# Substitutions in a minibinder against an antibiotic biosynthesis monooxygenase

The surface this binder covers is a helical patch and the loop that follows it, where charged and polar side chains mingle with nonpolar ones. It belongs to our target, an antibiotic biosynthesis monooxygenase from Pseudonocardiaceae. The binder has 83 residues arranged in four helices.

Target sequence: MSVLVVQFRVDPADVAQVQAALTAMCEALAVEQPAGTRFAACKLADGVSFLNILQLDEGAPNPLPEIPAAREFQQRMIACALGDEPPTAAPVTVVGSYGLLEEVPAR

Starting binder: NEVKKKIRLFKRLLKLLEKAAEEGYYSKKYAKFMGDEEFAELSKPEGLTKEEREKVVKKSKEDIAFFKKALKEQEKKLKELEQ

Here is the predicted structure of the unmutated complex.
């Protein structure tokens, strides 16, 4: 299992378009249902920051590069994110979990 | 100034993407900049198939079109702020 996390902040004027792009991406994921993939996009309490979590089963490829709505979100995130550098997804170590970020049982 | 930061960022991205569109693989600088393992693998030209190279070119051209428009919008915004 691997987990990638990206966090970024946008100008308040850009929140709606970023949220819309994330919604479209999640809808595309629900249609595609890529194997071994789980995803969540969260807006933080400040209303302008986003935290996205991608969970991949061991050996599962990252499907996002092949999904047009995910590509469009990436473009929008880079264009709208504040700061000196583009936001990048980074691997994280799951220190512990309950009901989230757990290995998916075989069906 | 965030507008100026975005202008510098987009110009750098466009330079790297135009090179990728020309060569059919991502530069090491671009792969490090994006931080995704997929880009790192697609920056190793010796192992890329023709199909993989064509995908890099296509995706790079799509990104170039997007960021050229985004850059123009930021340059207009900067000009308005400096009046």
């Amino acid at each position: 299992m691997s987990v990638l996390v990206v966090q970024f902040r946008v100008d308040p004027a850009d929140v709606a378009q970023v949220q819309a792009a994330l919604t479209a991406m999640c809808e595309a994921l629900a249609v595609e249902q890529p194997a071994g993939t789980r995803f969540a996009a969260c807006k933080l309490a400040d209303g302008v920051s986003f935290l996205n979590i991608l969970q991949l089963d061991e050996g599962a490829p990252n499907p996002l590069p092949e999904i047009p709505a995910a590509r469009e979100f990436q473009q929008r995130m880079i264009a709208c994110a504040l700061g000196d550098e583009p936001p990048t997804a980074a691997p994280v170590t799951v220190v512990g979990s309950y009901g989230l970020l757990e290995e998916v049982p075989a069906r | 100034n965030e507008v100026k930061k975005k202008i510098r960022l987009f110009k750098r991205l466009l330079k790297l993407l135009e090179k990728a569109a020309e060569e059919g693989y991502y530069s090491k600088k671009y792969a490090k900049f994006m931080g995704d393992e997929e880009f790192a693998e697609l920056s190793k030209p010796e192992g890329l198939t023709k199909e993989e190279r064509e995908k890099v070119v296509k995706k790079s051209k799509e990104d170039i079109a997007f960021f050229k428009k985004a850059l123009k919008e930021q340059e207009k915004k900067l000009k308005e702020l400096e009046q």

Every structure and outcome here is computed, so each verdict reflects a model's assessment of the interface and has no laboratory measurement behind it. We compare each mutant with the baseline, the best design up to that point.

## F66H

We begin in helix 4, where the binder's Phe66 lies against the target's Gln75, Arg76 and Ala79. With histidine in its place, predicted affinity falls sharply. The binder can no longer be placed with confidence, which suggests that a smaller, more polar ring covers this patch poorly.

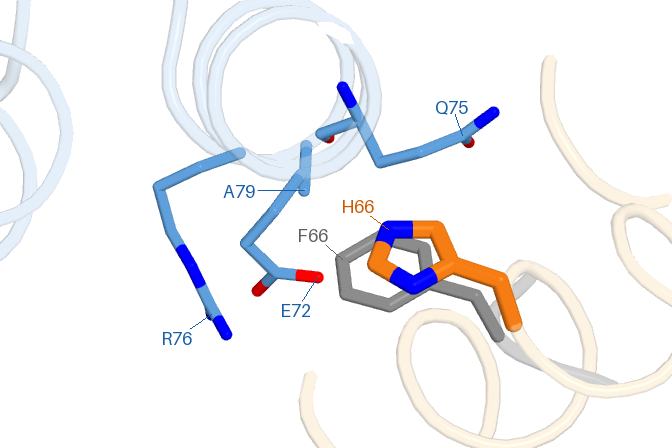
F66H beside target Glu72, Gln75, Arg76 and Ala79, with the old side chain gray, the new one orange and the target's residues blue. The close-ups each come from a single predicted structure, whose polar contacts are dashed; the text counts only contacts that most of the models share.

## K6L

Lys6, in helix 1, forms a salt bridge with target Asp14, hydrogen bonds to the backbone of Ala79 and touches Cys80. The leucine mutant underperforms badly in silico. No reliable binding arrangement emerges, probably because leucine can supply neither the charge nor the hydrogen bond.

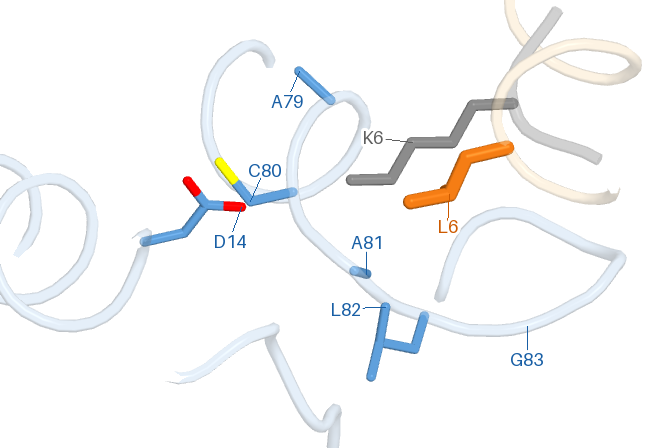
K6L with target Asp14 and the stretch from Ala79 to Gly83.

## L9F and M34I

The binder's Leu9 rests on target Pro86, while Met34, in helix 2, meets target Gln74 and Ile78. Together, these substitutions are predicted to destabilize the complex. Phe9 reaches Ile78 as well as Pro86, but Ile34 only grazes the target. Losing methionine's reach may be the cost, though neither change is tested alone.

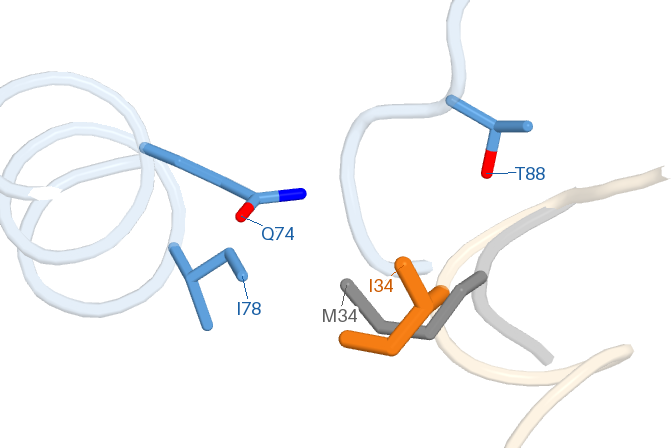
M34I with target Gln74, Ile78 and Thr88.

## D36K and E38R

In helix 3, Asp36 brushes target Asn62, and Glu38 sits on target Pro65, close to the negative charge of Glu66. When both binder charges are reversed, predicted affinity rises, and this mutant becomes the baseline.

Arg38 keeps the Pro65 contact and hydrogen bonds to target Gln74, while Lys36 finds no lasting partner. The binder's Met34 and Glu37 also gain contact with target Pro86 and Pro91, respectively. Relief of charge repulsion is a plausible reason, but the credit belongs to the pair.

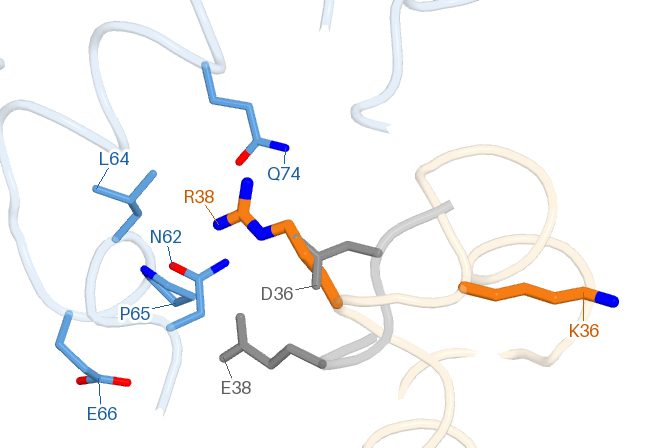
D36K and E38R with target Asn62, Leu64, Pro65, Glu66 and Gln74.

## K5N and K59I

The binder's Lys5 forms a salt bridge with target Asp84. Lys59, in helix 4, forms one with target Glu66, hydrogen bonds to the Pro65 backbone and contacts Arg71. Replacing both leaves predicted affinity about level. Asn5 hardly reaches the target, and Ile59 keeps only the packing against Arg71. Either these salt bridges contribute little overall, or the substitutions offset each other. We keep the baseline.

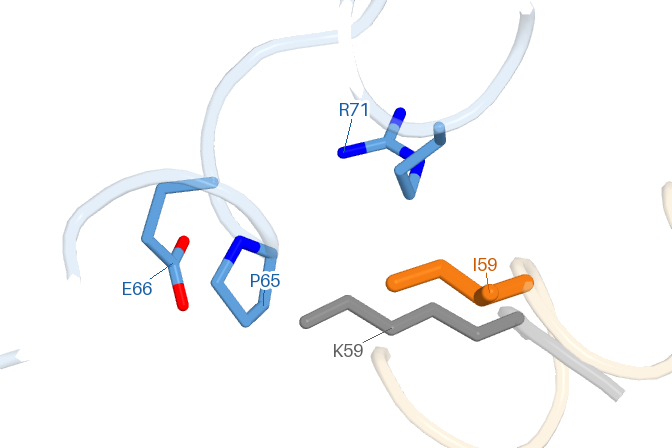
K59I with target Pro65, Glu66 and Arg71.

## D63V

Asp63, also in helix 4, pairs with the charge of target Arg71 and hydrogen bonds to Gln75. Valine is predicted to destabilize the complex severely. It still touches Gln75, but the polar interactions disappear and several other contacts shift. The likely problem is a nonpolar group facing side chains that need polar partners.

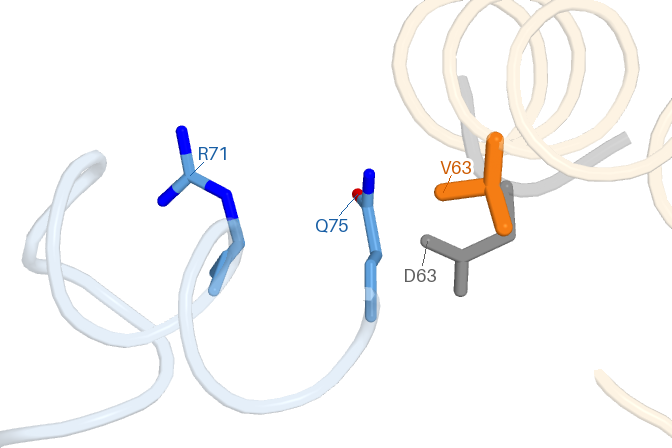
D63V with target Arg71 and Gln75.

## M34S and F66Q

In the baseline, Met34 covers target Ile78 and Pro86, and Phe66 covers target Gln75, Arg76 and Ala79. This mutant underperforms by a wide margin in silico, and its position on the target becomes uncertain. Both substitutions trade hydrophobic bulk for polarity, a plausible cause that we cannot apportion between them.

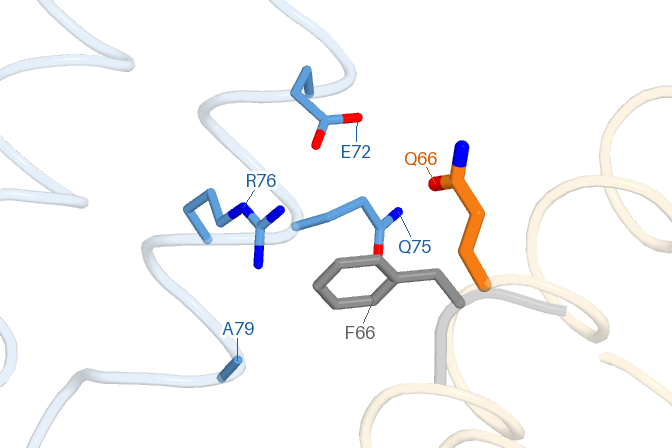
F66Q with target Glu72, Gln75, Arg76 and Ala79.

## F10Y and K59L

Here we change Phe10, which presses on target Ala79 from helix 1, and Lys59, the partner of target Pro65, Glu66 and Arg71. Predicted affinity falls steeply. Tyr10 adds a hydrogen bond to the Ala79 backbone, Leu59 retains only Arg71, and the binder's Met34 and Glu37 lose their proline contacts. The earlier tolerance of Ile59 casts some suspicion on the tyrosine, but neither mutant isolates a cause.

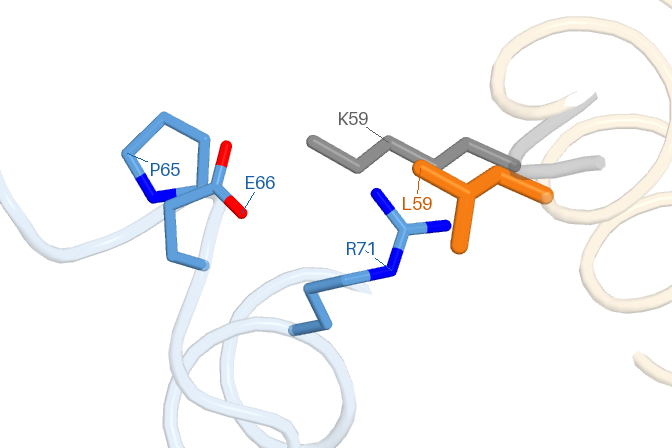
K59L with target Pro65, Glu66 and Arg71.

## K55V

From helix 4, Lys55 extends to a salt bridge with target Glu66. The valine mutant underperforms in silico. Its short, neutral side chain makes no sustained contact, and Met34 and Glu37 again slip off the target's prolines. The bridge may help hold this edge of the binder in position.

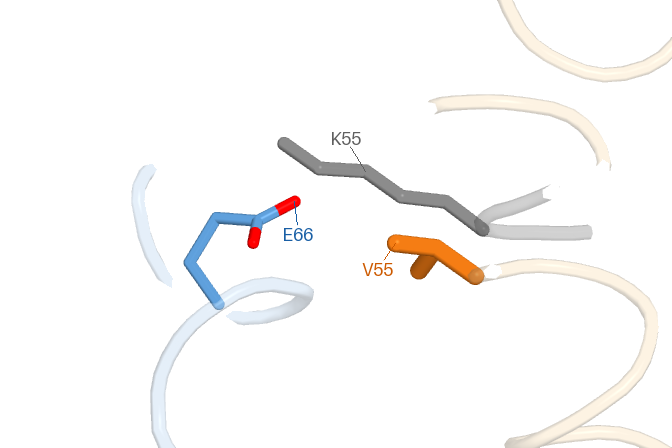
K55V with target Glu66.

## K59W

We return to the binder's Lys59, with its polar links to target Pro65 and Glu66 and its contact with Arg71. Tryptophan is predicted to stabilize the complex, and we carry it forward.

The hydrogen bonds and salt bridge at this position are gone, but Trp59 spreads across Pro65, Glu66 and Arg71, and binder Lys55 now also packs against Glu66. A broad, flat ring seems to repay the lost polar interactions by covering surface that isoleucine and leucine do not reach.

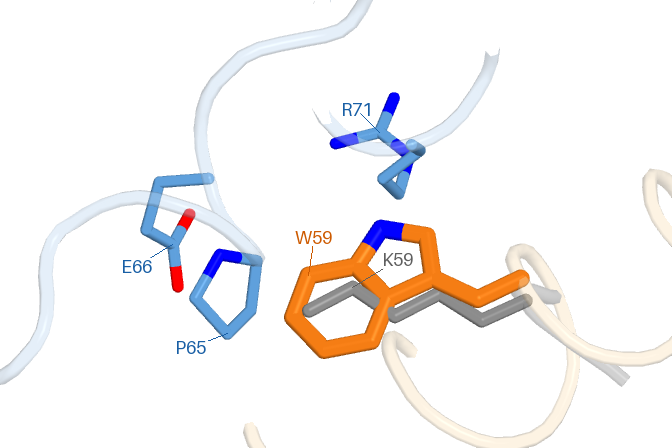
K59W with target Pro65, Glu66 and Arg71.

## E51K

Glu51 lies in the binder's helix 4 and has no regular partner on the target. Reversing its charge makes no clear difference in silico, so the baseline stands. Lys51 finds no partner either, and is presumably too distant to matter.

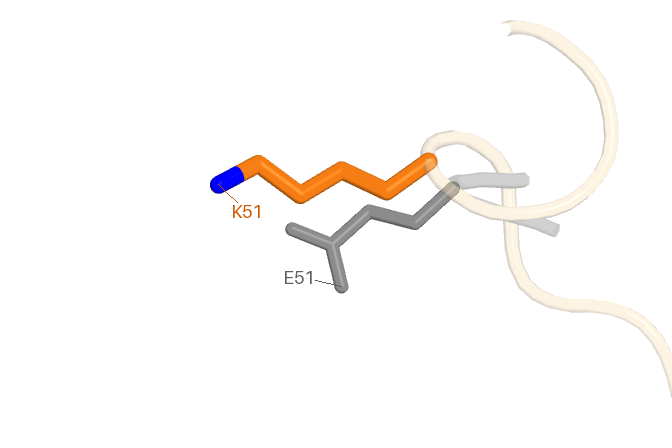
E51K, with no target residue near enough to be drawn.

## K6G

In the current baseline, Lys6 still hydrogen bonds to the backbone of target Ala79. With glycine, predicted affinity falls. The position loses its hold on the target, which, as with leucine, points to a role for the lysine's amino group. Glycine may also loosen the helix.

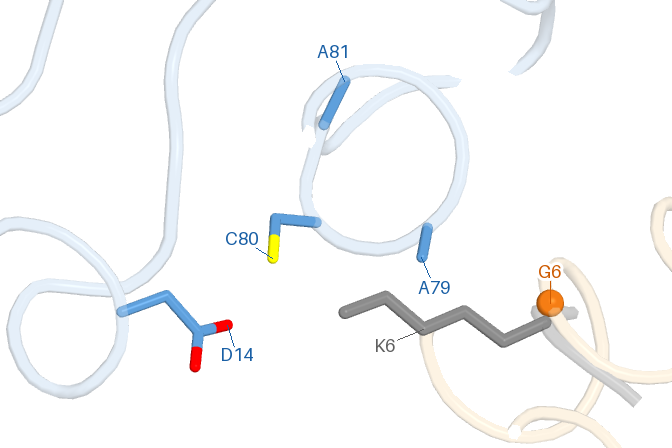
K6G with target Asp14, Ala79, Cys80 and Ala81.

## F10W

Next we enlarge the ring of binder Phe10, which rests on target Ala79. The substitution is predicted to destabilize the complex. Trp10 still meets Ala79, and binder Phe67 even gains contact with target Gln75, so the contacts do not explain the loss.

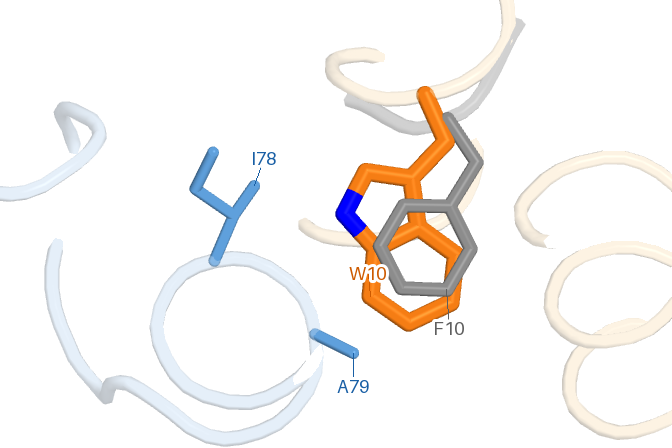
F10W with target Ile78 and Ala79.

## E62H

Glu62, in helix 4, holds a salt bridge with target Arg71. Histidine brings a large fall in predicted affinity. It only skims target Glu72 and Gln75, while binder Glu37 leaves target Leu4 and binder Arg38 exchanges its Gln74 hydrogen bond for a bridge to Glu66. Arg71 appears to need an acidic partner here.

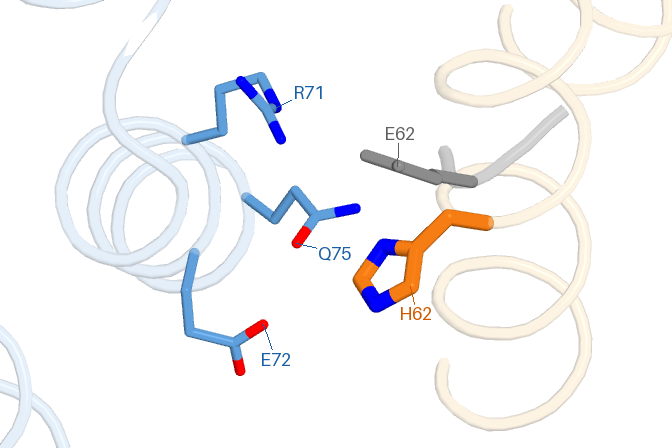
E62H with target Arg71, Glu72 and Gln75.

## F33L

Phe33, in helix 2, leans on Pro86 in the target's loop. The leucine mutant outperforms the baseline in silico and takes its place. Leu33 touches the same proline, and no other contact changes. A smaller side chain may fit more comfortably, but the contacts themselves offer no explanation.

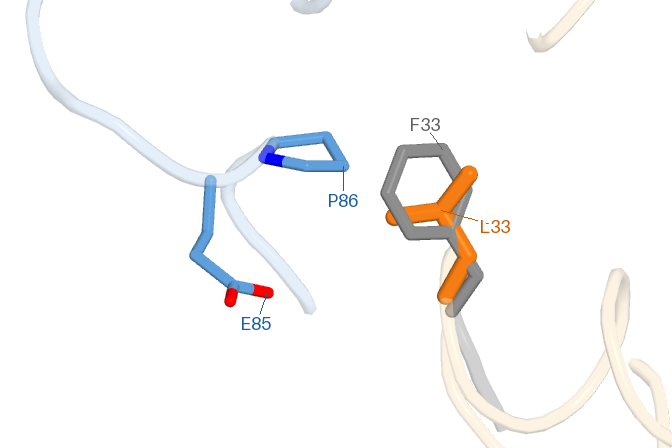
F33L with target Glu85 and Pro86.

## F10V and D63H

The binder's Phe10 contacts target Ala79, and its Asp63 hydrogen bonds to target Gln75. This pair of substitutions is predicted to destabilize the complex greatly. Val10 falls short of the target, binder Lys6 shifts its backbone bond from Ala79 to Ile78, and binder Arg38 lets go of Gln74. His63 still bonds to Gln75, so the loss may stem from the missing ring, the missing negative charge or both.

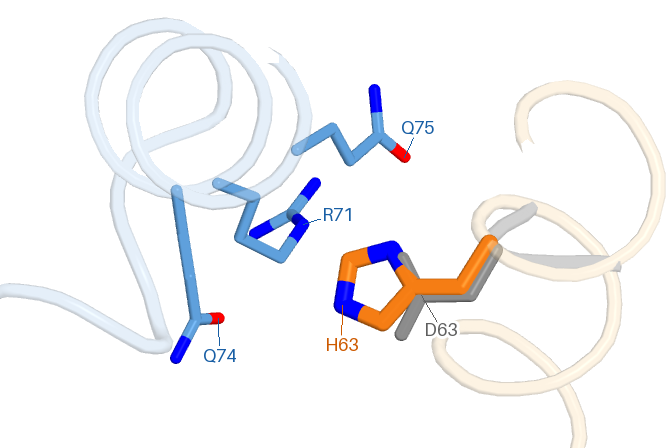
D63H with target Arg71, Gln74 and Gln75.

## R38Y

Back in helix 3, Arg38 lies against target Gln74 and hydrogen bonds to it. With tyrosine, predicted affinity holds roughly steady, and arginine stays. The ring settles on target Asn62 and Leu64 instead, perhaps an even exchange.

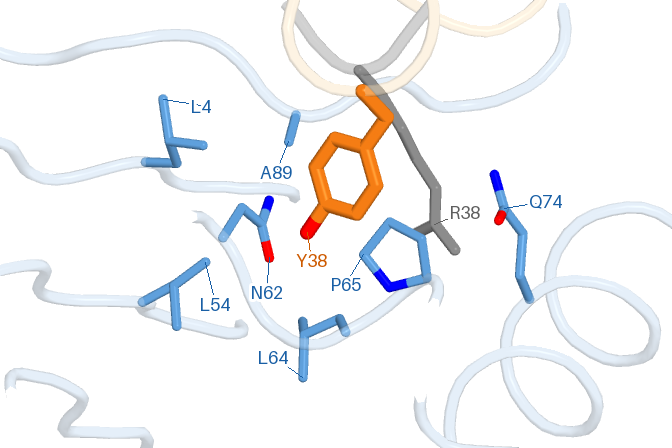
R38Y with nearby target residues, including Asn62, Leu64, Pro65 and Gln74.

## R38Q

Glutamine now replaces that same arginine opposite target Gln74. The mutant performs on a par with the baseline in silico and is not adopted. Gln38 preserves the hydrogen bond, suggesting that a positive charge is unnecessary here.

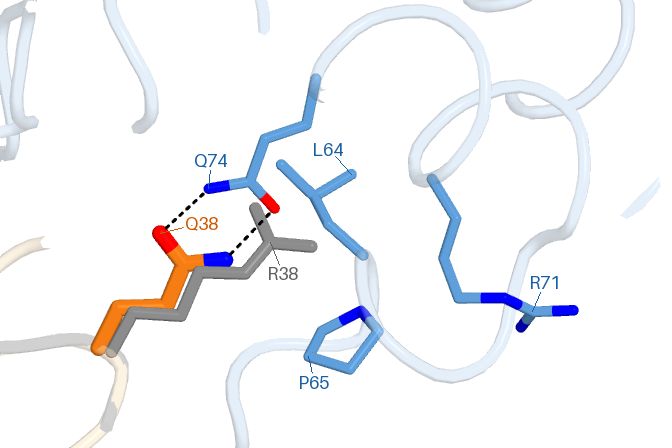
R38Q with target Leu64, Pro65, Arg71 and Gln74.

## R38M

Methionine offers a flexible, nonpolar chain where binder Arg38 bonds to target Gln74. Predicted affinity is essentially unchanged, and we retain the baseline. Met38 lies against target Asn62 and Pro65. Since such different residues serve equally well, what matters may simply be that none carries the original negative charge.

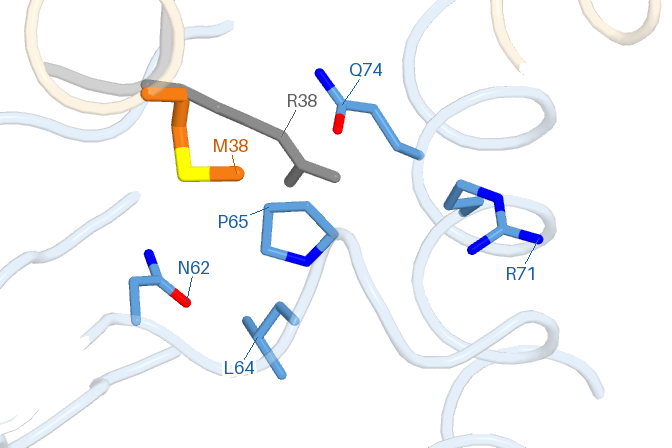
R38M with target Asn62, Leu64, Pro65, Arg71 and Gln74.

## F33L, D36K, E38R and K59W together

The best design overall carries these four substitutions. It far outperforms the starting binder in silico, and its interface is predicted with confidence.

Final binder: NEVKKKIRLFKRLLKLLEKAAEEGYYSKKYAKLMGKERFAELSKPEGLTKEEREKVVKWSKEDIAFFKKALKEQEKKLKELEQ

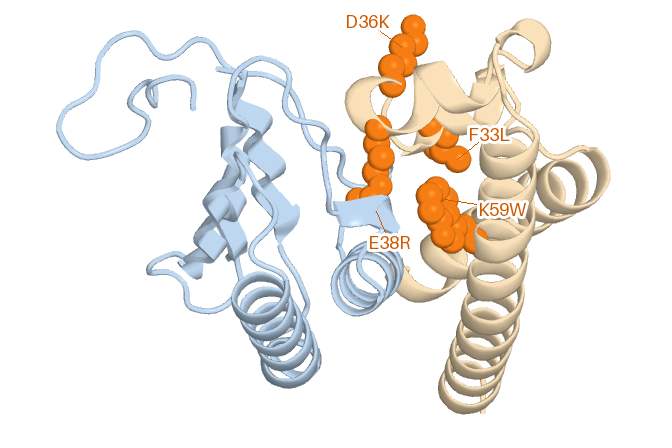
The final complex, with the target pale blue, the binder pale orange and the side chains that differ from the start as orange spheres.

So what does this target want from a binder? The predictions favor hydrophobic cover over its Ile78, Ala79 and Pro86, supplied by the binder's Leu9, Phe10, Leu33, Met34, Phe66 and Phe67. The preferred size depends on the site. Leucine does better than phenylalanine at position 33, and phenylalanine better than tryptophan at position 10, whereas position 59 benefits from a tryptophan spanning target Pro65, Glu66 and Arg71.

Around that cover, the predictions favor specific polar partners: Lys6 for the backbone of target Ala79, Lys55 for target Glu66, Glu62 for target Arg71 and Asp63 for target Gln75. Binder position 38 is more forgiving, accepting arginine, tyrosine, glutamine or methionine, though an acid there is probably best avoided.

The predictions disfavor a polar residue in place of the binder's Phe66, leucine or glycine in place of Lys6, and the uncharged replacements tried at positions 55, 62 and 63. Shortening Met34 also looks risky, although it is only tested alongside other substitutions. The favored binder fits its nonpolar side chains closely to this surface while keeping those polar partners in place.